Antibody Fv variants against the mouse ADAMTS12 disintegrin domain

The antibody covered a patch of strands and neighboring loops on the disintegrin domain of mouse ADAMTS12 (a disintegrin and metalloproteinase with thrombospondin motifs 12). This surface presented a phenylalanine and a tryptophan among charged side chains and exposed backbone.

Target sequence: VIAPGVIYDVHHQCQLQYGPNATFCQEVENVCQTLWCSVKGFCRSKLDAAADGTRCGEKKWCMAGKCITVGKKPESIPGG

Starting Fv: VH: QVQLQESGPGLVKPSQTLSLTCSFSGFSVDEDDVYYGWIRQPSGKGLEWLAYIIPHGNKVYNPSLKSRLTISKDTSKNQVSLKITSVTAADTAVYFCARLYSEDDHYWGQGTLVTVSS VL: DIQMTQSTSSLSASVGDRVTITCRASQRIGKDLAWYQQKPGKAVKLLIYYTDELASGVPSRFSGSGSGTDYTLTISSLQQEDFATYFCQQQLSLYRTFGQGTKLEIK

In silico complex, binder last:
């Protein structure tokens, strides 16, 4: 099973929440805790965590709202 | 009627901390989906963004200045403040506060001059 | 970091003229470009957002356009109250940057 944030990156997650012109707000920290999306240059949030498997750093992914190292994640992360 | 008024010291000596306050009337600073920010304009130069408080209280700082900046808001006083530590002559500028509700709903203050001089 | 360049610092024109002010981005920013008007002693005013959308209360003589990395603000028939300094601002990055400004003066 592949974690949803591996399939749907932060950009796609923002588009699902705010429409096709939305993008990810890179400048707002703690993406795993709270996903921030830019719509016409203004960042917004529904206060939801980014999906599990969302990339949050080099060899780090979001899991249950926390940015953790790959080697400690459940099987839901693709082997690769 | 939304009104924003900057308040600052006018003159600050080098190495001291510059403190600025923006007072709001006609809106509460406790609103969601609103940016509160500070912008400055050094003499003979363009506008330079300093810091925002974005919805839900997150703070974003200009990375070239981040170590020296602190933005805060005080909902009980309906104010937003900016501090800049260790000021030099390069920090001499007109300082503006702003309230940005949406991409098309922006209010700026008239600005306050701060001079850093011995 | 995204740099915005307004190559013309000052422009002279007469009431009734068509005026074009340009702005160039150091990288592609799509439609995330705004124009502001600044007059001495007055609050800065948003004119155009998202490249070509008029802000609320802005006269229709103002318009914006952009292609690639080049953006323009156009005033179709200049009025006395339009003599001011105009800034572009990129809004792609939350780390906003402004052009240096173009001062529009009476000829």

All structures and binding effects described here were computed, and experiments might show something different. Antibody residues are labelled heavy or light and numbered sequentially along each chain. Each variant was compared with the template, meaning the best design up to that point.

Light Y50Q, in CDR-L2, was predicted to bind about as well as the starting Fv, which remained the template. Glutamine lay against target Lys40 as tyrosine had, so that contact did not seem to need a ring. Heavy Glu103 also switched its salt bridge from target Arg44 to Lys40.

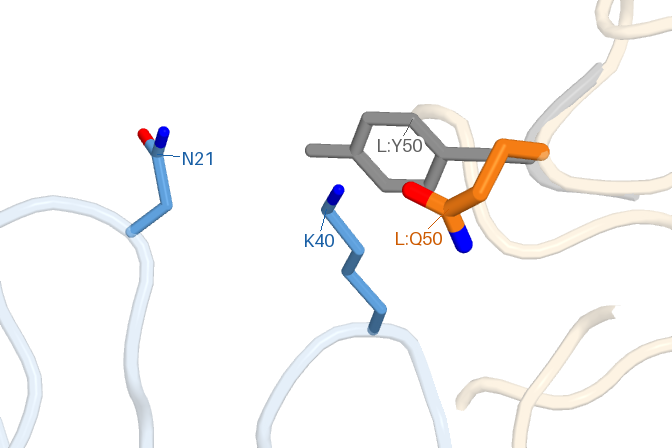
Light Y50Q near target Asn21 and Lys40, with the old side chain in gray, the new one in orange and target residues in blue. Here and below, any dashes link polar atoms that lie close in one sampled model; the description keeps to bonds found in a majority of the models.

Heavy Y35G, in CDR-H1, made the modelled interaction far weaker and was dropped. The tyrosine had rested on target Phe42 and hydrogen-bonded to the backbone of Cys43 in the same strand. Glycine has no side chain to do either job, and the antibody could no longer be placed reliably on the target.

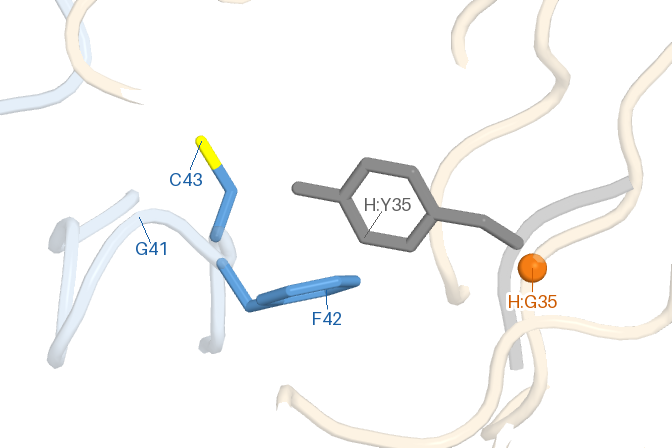
Heavy Y35G with target Gly41, Phe42 and Cys43.

With heavy L100A, in CDR-H3, predicted binding hardly changed, and the template stayed. Alanine still reached target Phe42, suggesting that leucine's bulk was dispensable. Elsewhere, new bonds to target Lys40, Arg44 and Ser45 may have offset the loss of salt bridges to target Glu29 and Arg44.

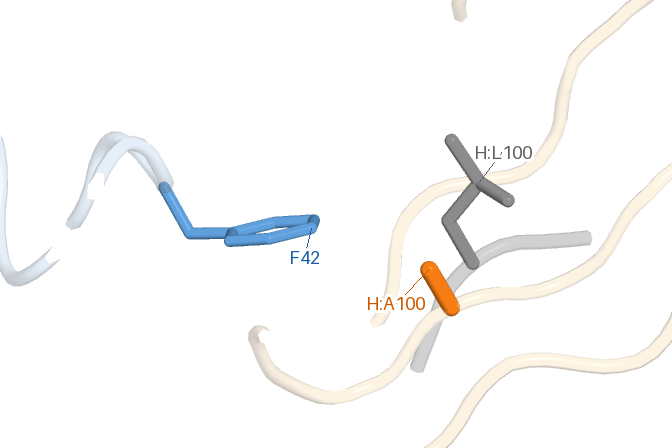
Heavy L100A beside target Phe42.

Light L94K, in CDR-L3, was computed to be unfavorable and was not kept. Leucine had sat against target Glu27 and Cys43, with its backbone hydrogen-bonded to Glu27. The variant gave no dependable structure, but a charged side chain may have been a poor fit beside the nonpolar cysteine.

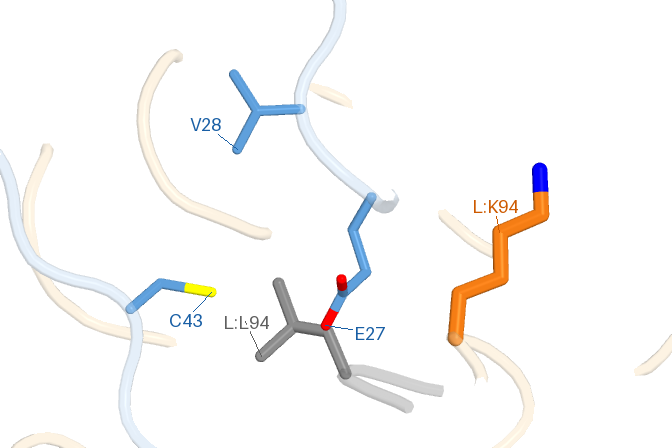
Light L94K with target Glu27, Val28 and Cys43.

Heavy P55E and N58K in CDR-H2, together with light Y50Q, gave a variant predicted to bind better, and it became the template. Where proline had touched only target Trp36, heavy Glu55 added a salt bridge to target Arg44 and a hydrogen bond to the backbone of target Ser45. Heavy His56 also engaged that serine, while heavy Glu103 lost its bridge to the arginine. Heavy Lys58 kept the asparagine's contact with target Trp36 but not Val28, and light Gln50 had no steady partner. The new polar bonds offered a plausible explanation, although neither heavy substitution was tested alone.

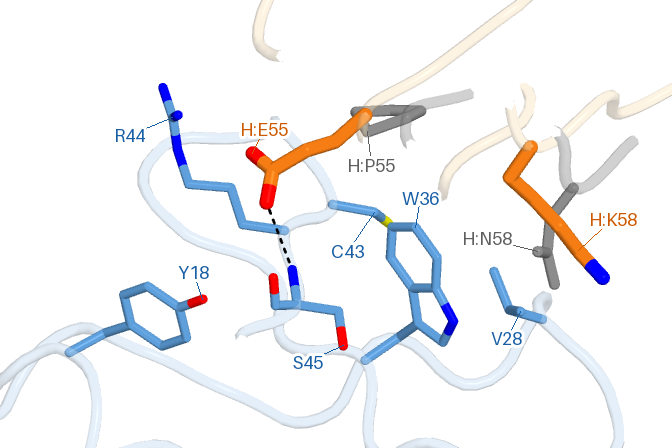
Heavy P55E and N58K with target Val28, Trp36, Arg44 and Ser45.

The combination of heavy D33Q, Y35F and E103Y was expected to hurt binding and was set aside. Heavy Gln33 made fuller contact with target Arg44 than aspartate had, and heavy Tyr103 added a hydrogen bond to the backbone of target Gly41. Heavy Phe35 still met target Phe42 but lacked the hydroxyl that had bonded to target Cys43. That loss may have outweighed the gains, though the bond from heavy Glu55 to target Ser45 disappeared too.

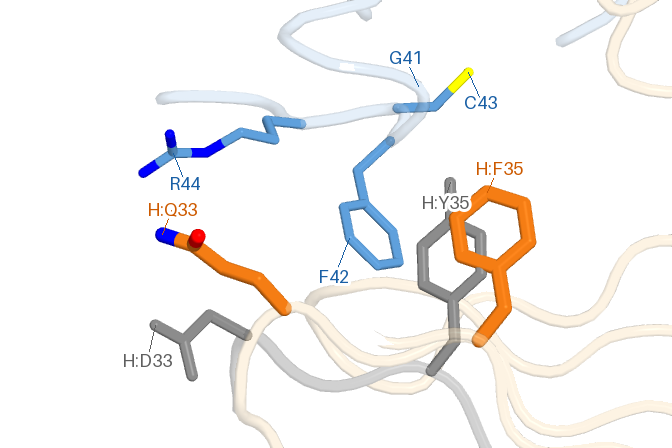
Heavy Y35F and D33Q with target Phe42, Cys43 and Arg44.

Heavy Y35F and H56M with light Q91I were predicted to bind far worse, leaving the template unchanged. The heavy substitutions removed groups that had hydrogen-bonded to the target backbone at Cys43 and Ser45, whereas light Gln91 had only grazed target Gly41. Losing both bonds was a plausible cause, but the resulting complex was too uncertain to interpret.

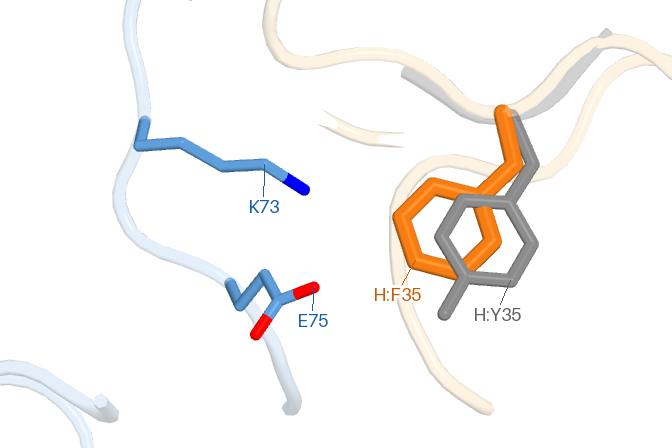
Heavy Y35F with target Lys73 and Glu75, the previous antibody overlaid on the new pose.

Heavy Y35W with light S93N and R96L was computed to be strongly unfavorable and was discarded. No trustworthy binding arrangement emerged. Tryptophan is larger than tyrosine and lacks its hydroxyl, and leucine could not reproduce the hydrogen bond from light Arg96 to the backbone of target Gly41. Light Ser93 had only brushed target Glu27, making its replacement a less obvious cause.

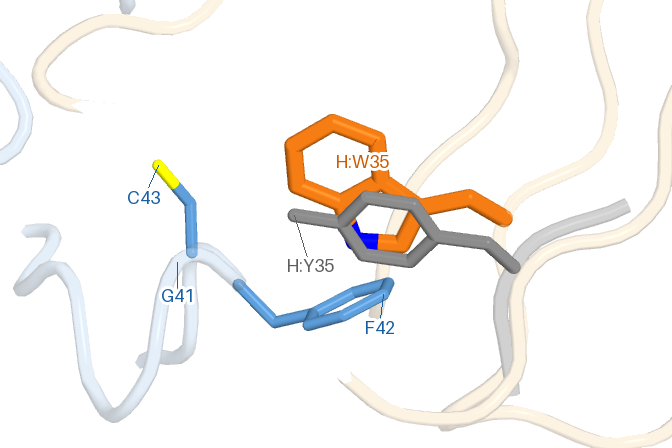
Heavy Y35W with target Gly41, Phe42 and Cys43.

After heavy Y101D, in CDR-H3, the modelled interaction got stronger, and this variant became the template. Neither tyrosine nor aspartate did more than skim target Phe42, so direct contact did not explain the gain. The surrounding loops may have settled differently: heavy Ser102 now met target Phe42, light Asp32 bonded to the backbone of target Gly41, and light Gln50 reached target Lys40.

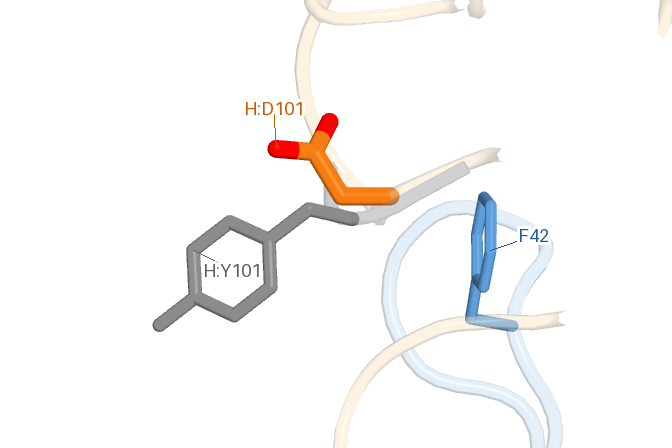
Heavy Y101D near target Phe42.

Heavy E31D, L100Q and E103P probably weakened the modelled interaction and were not adopted. Heavy position 31 had no lasting target contact with either side chain, while heavy Pro103 gained one with target Lys40. Heavy Gln100 stayed against target Phe42, but heavy Ser102 and light Arg96 lost touch with that ring. A more polar, less complete enclosure of the phenylalanine may have been the cost.

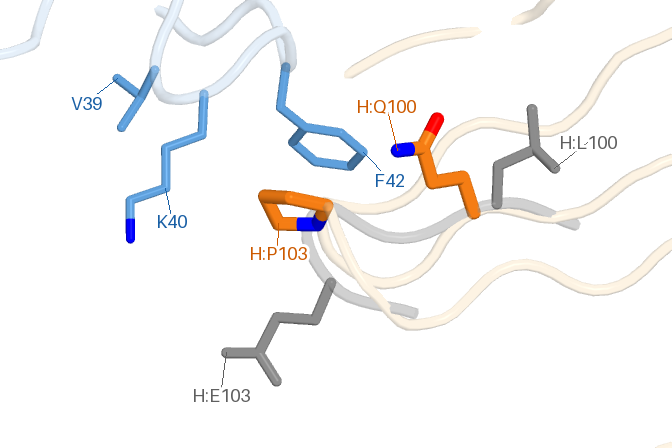
Heavy L100Q and E103P with target Val39, Lys40 and Phe42.

A variant carrying heavy D101E and S102G with light L92Y was predicted to bind worse, so the template stayed. Glycine gave up most of the serine's contact with target Phe42, and heavy Glu101 remained at the fringe of that ring. Light Tyr92 lost the leucine's contact with target Gln26. The light-chain contacts to target Lys40 and Gly41 that had arrived with heavy Y101D also vanished, suggesting that its indirect benefit had been undone.

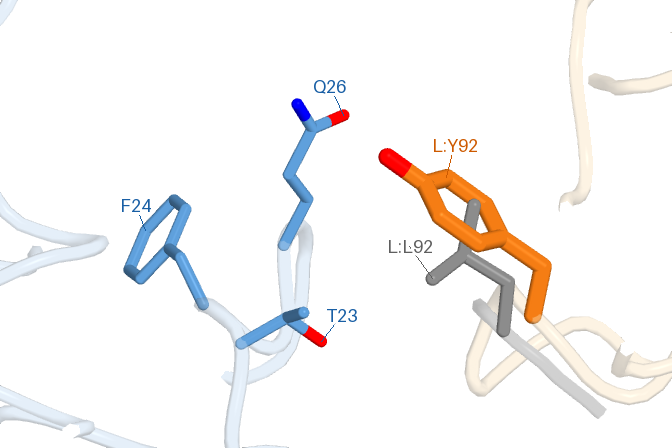
Light L92Y with target Thr23, Phe24 and Gln26.

Heavy E103P and D105E with light L92Y were expected to help slightly, and all three entered the template. Proline lay against target Lys40 and Phe42, where glutamate had made no steady contact, although heavy Ser102 and light Arg96 drew away from the phenylalanine. Heavy position 105 stayed off the target, and light Tyr92 met target Gln26 as leucine had. Proline's nonpolar ring may have suited this spot, but it had not been enough alongside heavy E31D and L100Q.

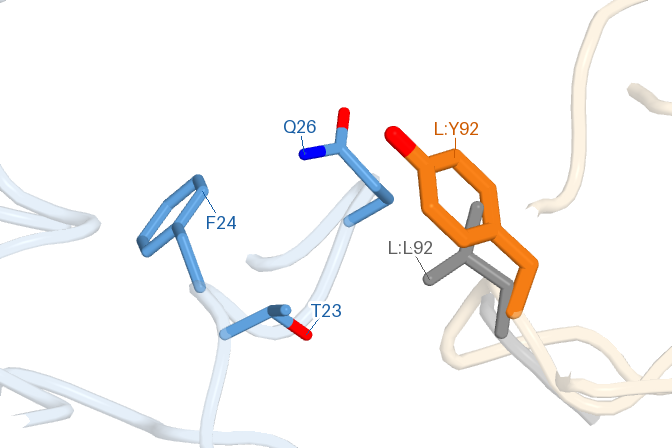
Light L92Y beside target Thr23, Phe24 and Gln26.

The reversal light Y92L was computed to be roughly neutral, and the template kept its tyrosine. Both side chains rested on target Gln26. This suggested that the preceding small gain owed more to the heavy substitutions than to the light one.

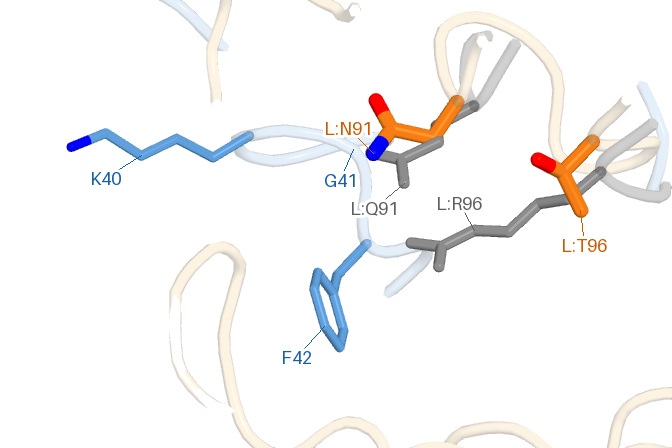
Light Q91N and R96T with target Lys40, Gly41 and Phe42.



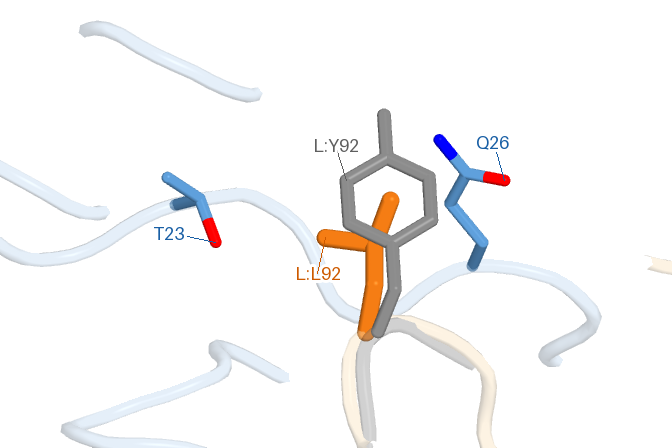
Light Y92L with target Thr23 and Gln26.

Just before that reversal, heavy L100W with light Q91N and R96T had been tried on the same template, was predicted to bind worse and was not kept. Tryptophan maintained the contact with target Phe42, and light position 91 remained peripheral. Threonine, much shorter than arginine, lost the hydrogen bond to the backbone of target Gly41, and light Leu94 lost its backbone bond to target Gln26. Those losses may explain the result, though no substitution was isolated.

Heavy E55Q with light Q50Y and Y95T left predicted binding about the same and was not carried forward. Heavy Gln55 lost the salt bridge but kept its contacts with target Trp36 and Arg44 and its bond to the backbone of target Ser45. Heavy Asp33 now paired with the arginine, perhaps compensating. Light Tyr50 met target Lys40 as glutamine had, and light Thr95 gave up the tyrosine's contact with target Glu27.

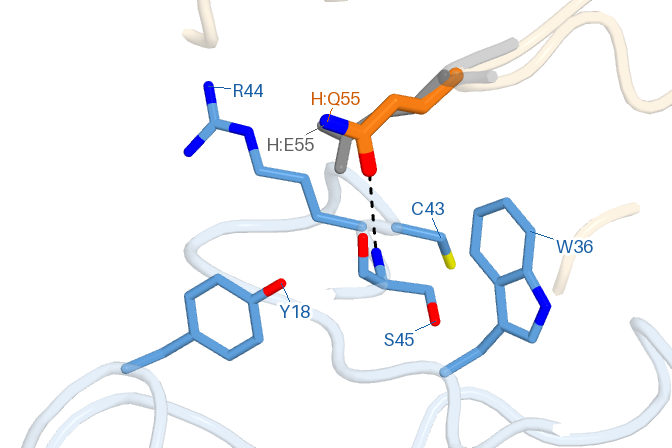
Heavy E55Q with target Trp36, Arg44 and Ser45.

The best design overall carried heavy P55E, N58K, Y101D, E103P and D105E, with light Y50Q and L92Y. It was predicted to bind far better than the starting Fv, with moderate confidence in the modelled interface.

Final Fv: VH: QVQLQESGPGLVKPSQTLSLTCSFSGFSVDEDDVYYGWIRQPSGKGLEWLAYIIEHGKKVYNPSLKSRLTISKDTSKNQVSLKITSVTAADTAVYFCARLDSPDEHYWGQGTLVTVSS VL: DIQMTQSTSSLSASVGDRVTITCRASQRIGKDLAWYQQKPGKAVKLLIYQTDELASGVPSRFSGSGSGTDYTLTISSLQQEDFATYFCQQQYSLYRTFGQGTKLEIK

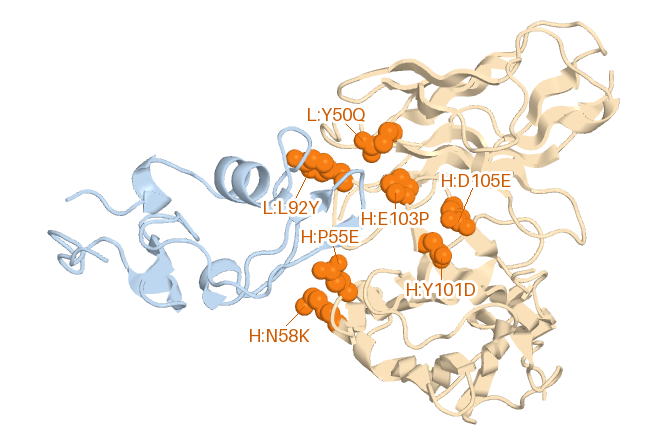
The final complex, with the target in pale blue, the antibody in pale orange and side chains that differ from the start as orange spheres.

Taken together, the predictions favored a binder that covered target Phe42 and hydrogen-bonded to the backbone on either side of it. Heavy Tyr35 and light Arg96 supplied those bonds, and every variant replacing either fared worse, although only heavy Y35G was tested alone. Nonpolar side chains at heavy 100 and 103 completed the cover, with alanine tolerated at the former. Aspartate was preferred to tyrosine at heavy 101, apparently for indirect reasons.

Around target Trp36, Arg44 and Ser45, the favored designs had glutamate or glutamine at heavy 55, histidine at heavy 56 and an acidic partner for the arginine. Leucine suited light 94, near target Val28 and Cys43, while light 50 and 92 were more permissive. The predictions argued against lysine at light 94 and against giving up side chains that bonded to the target's backbone.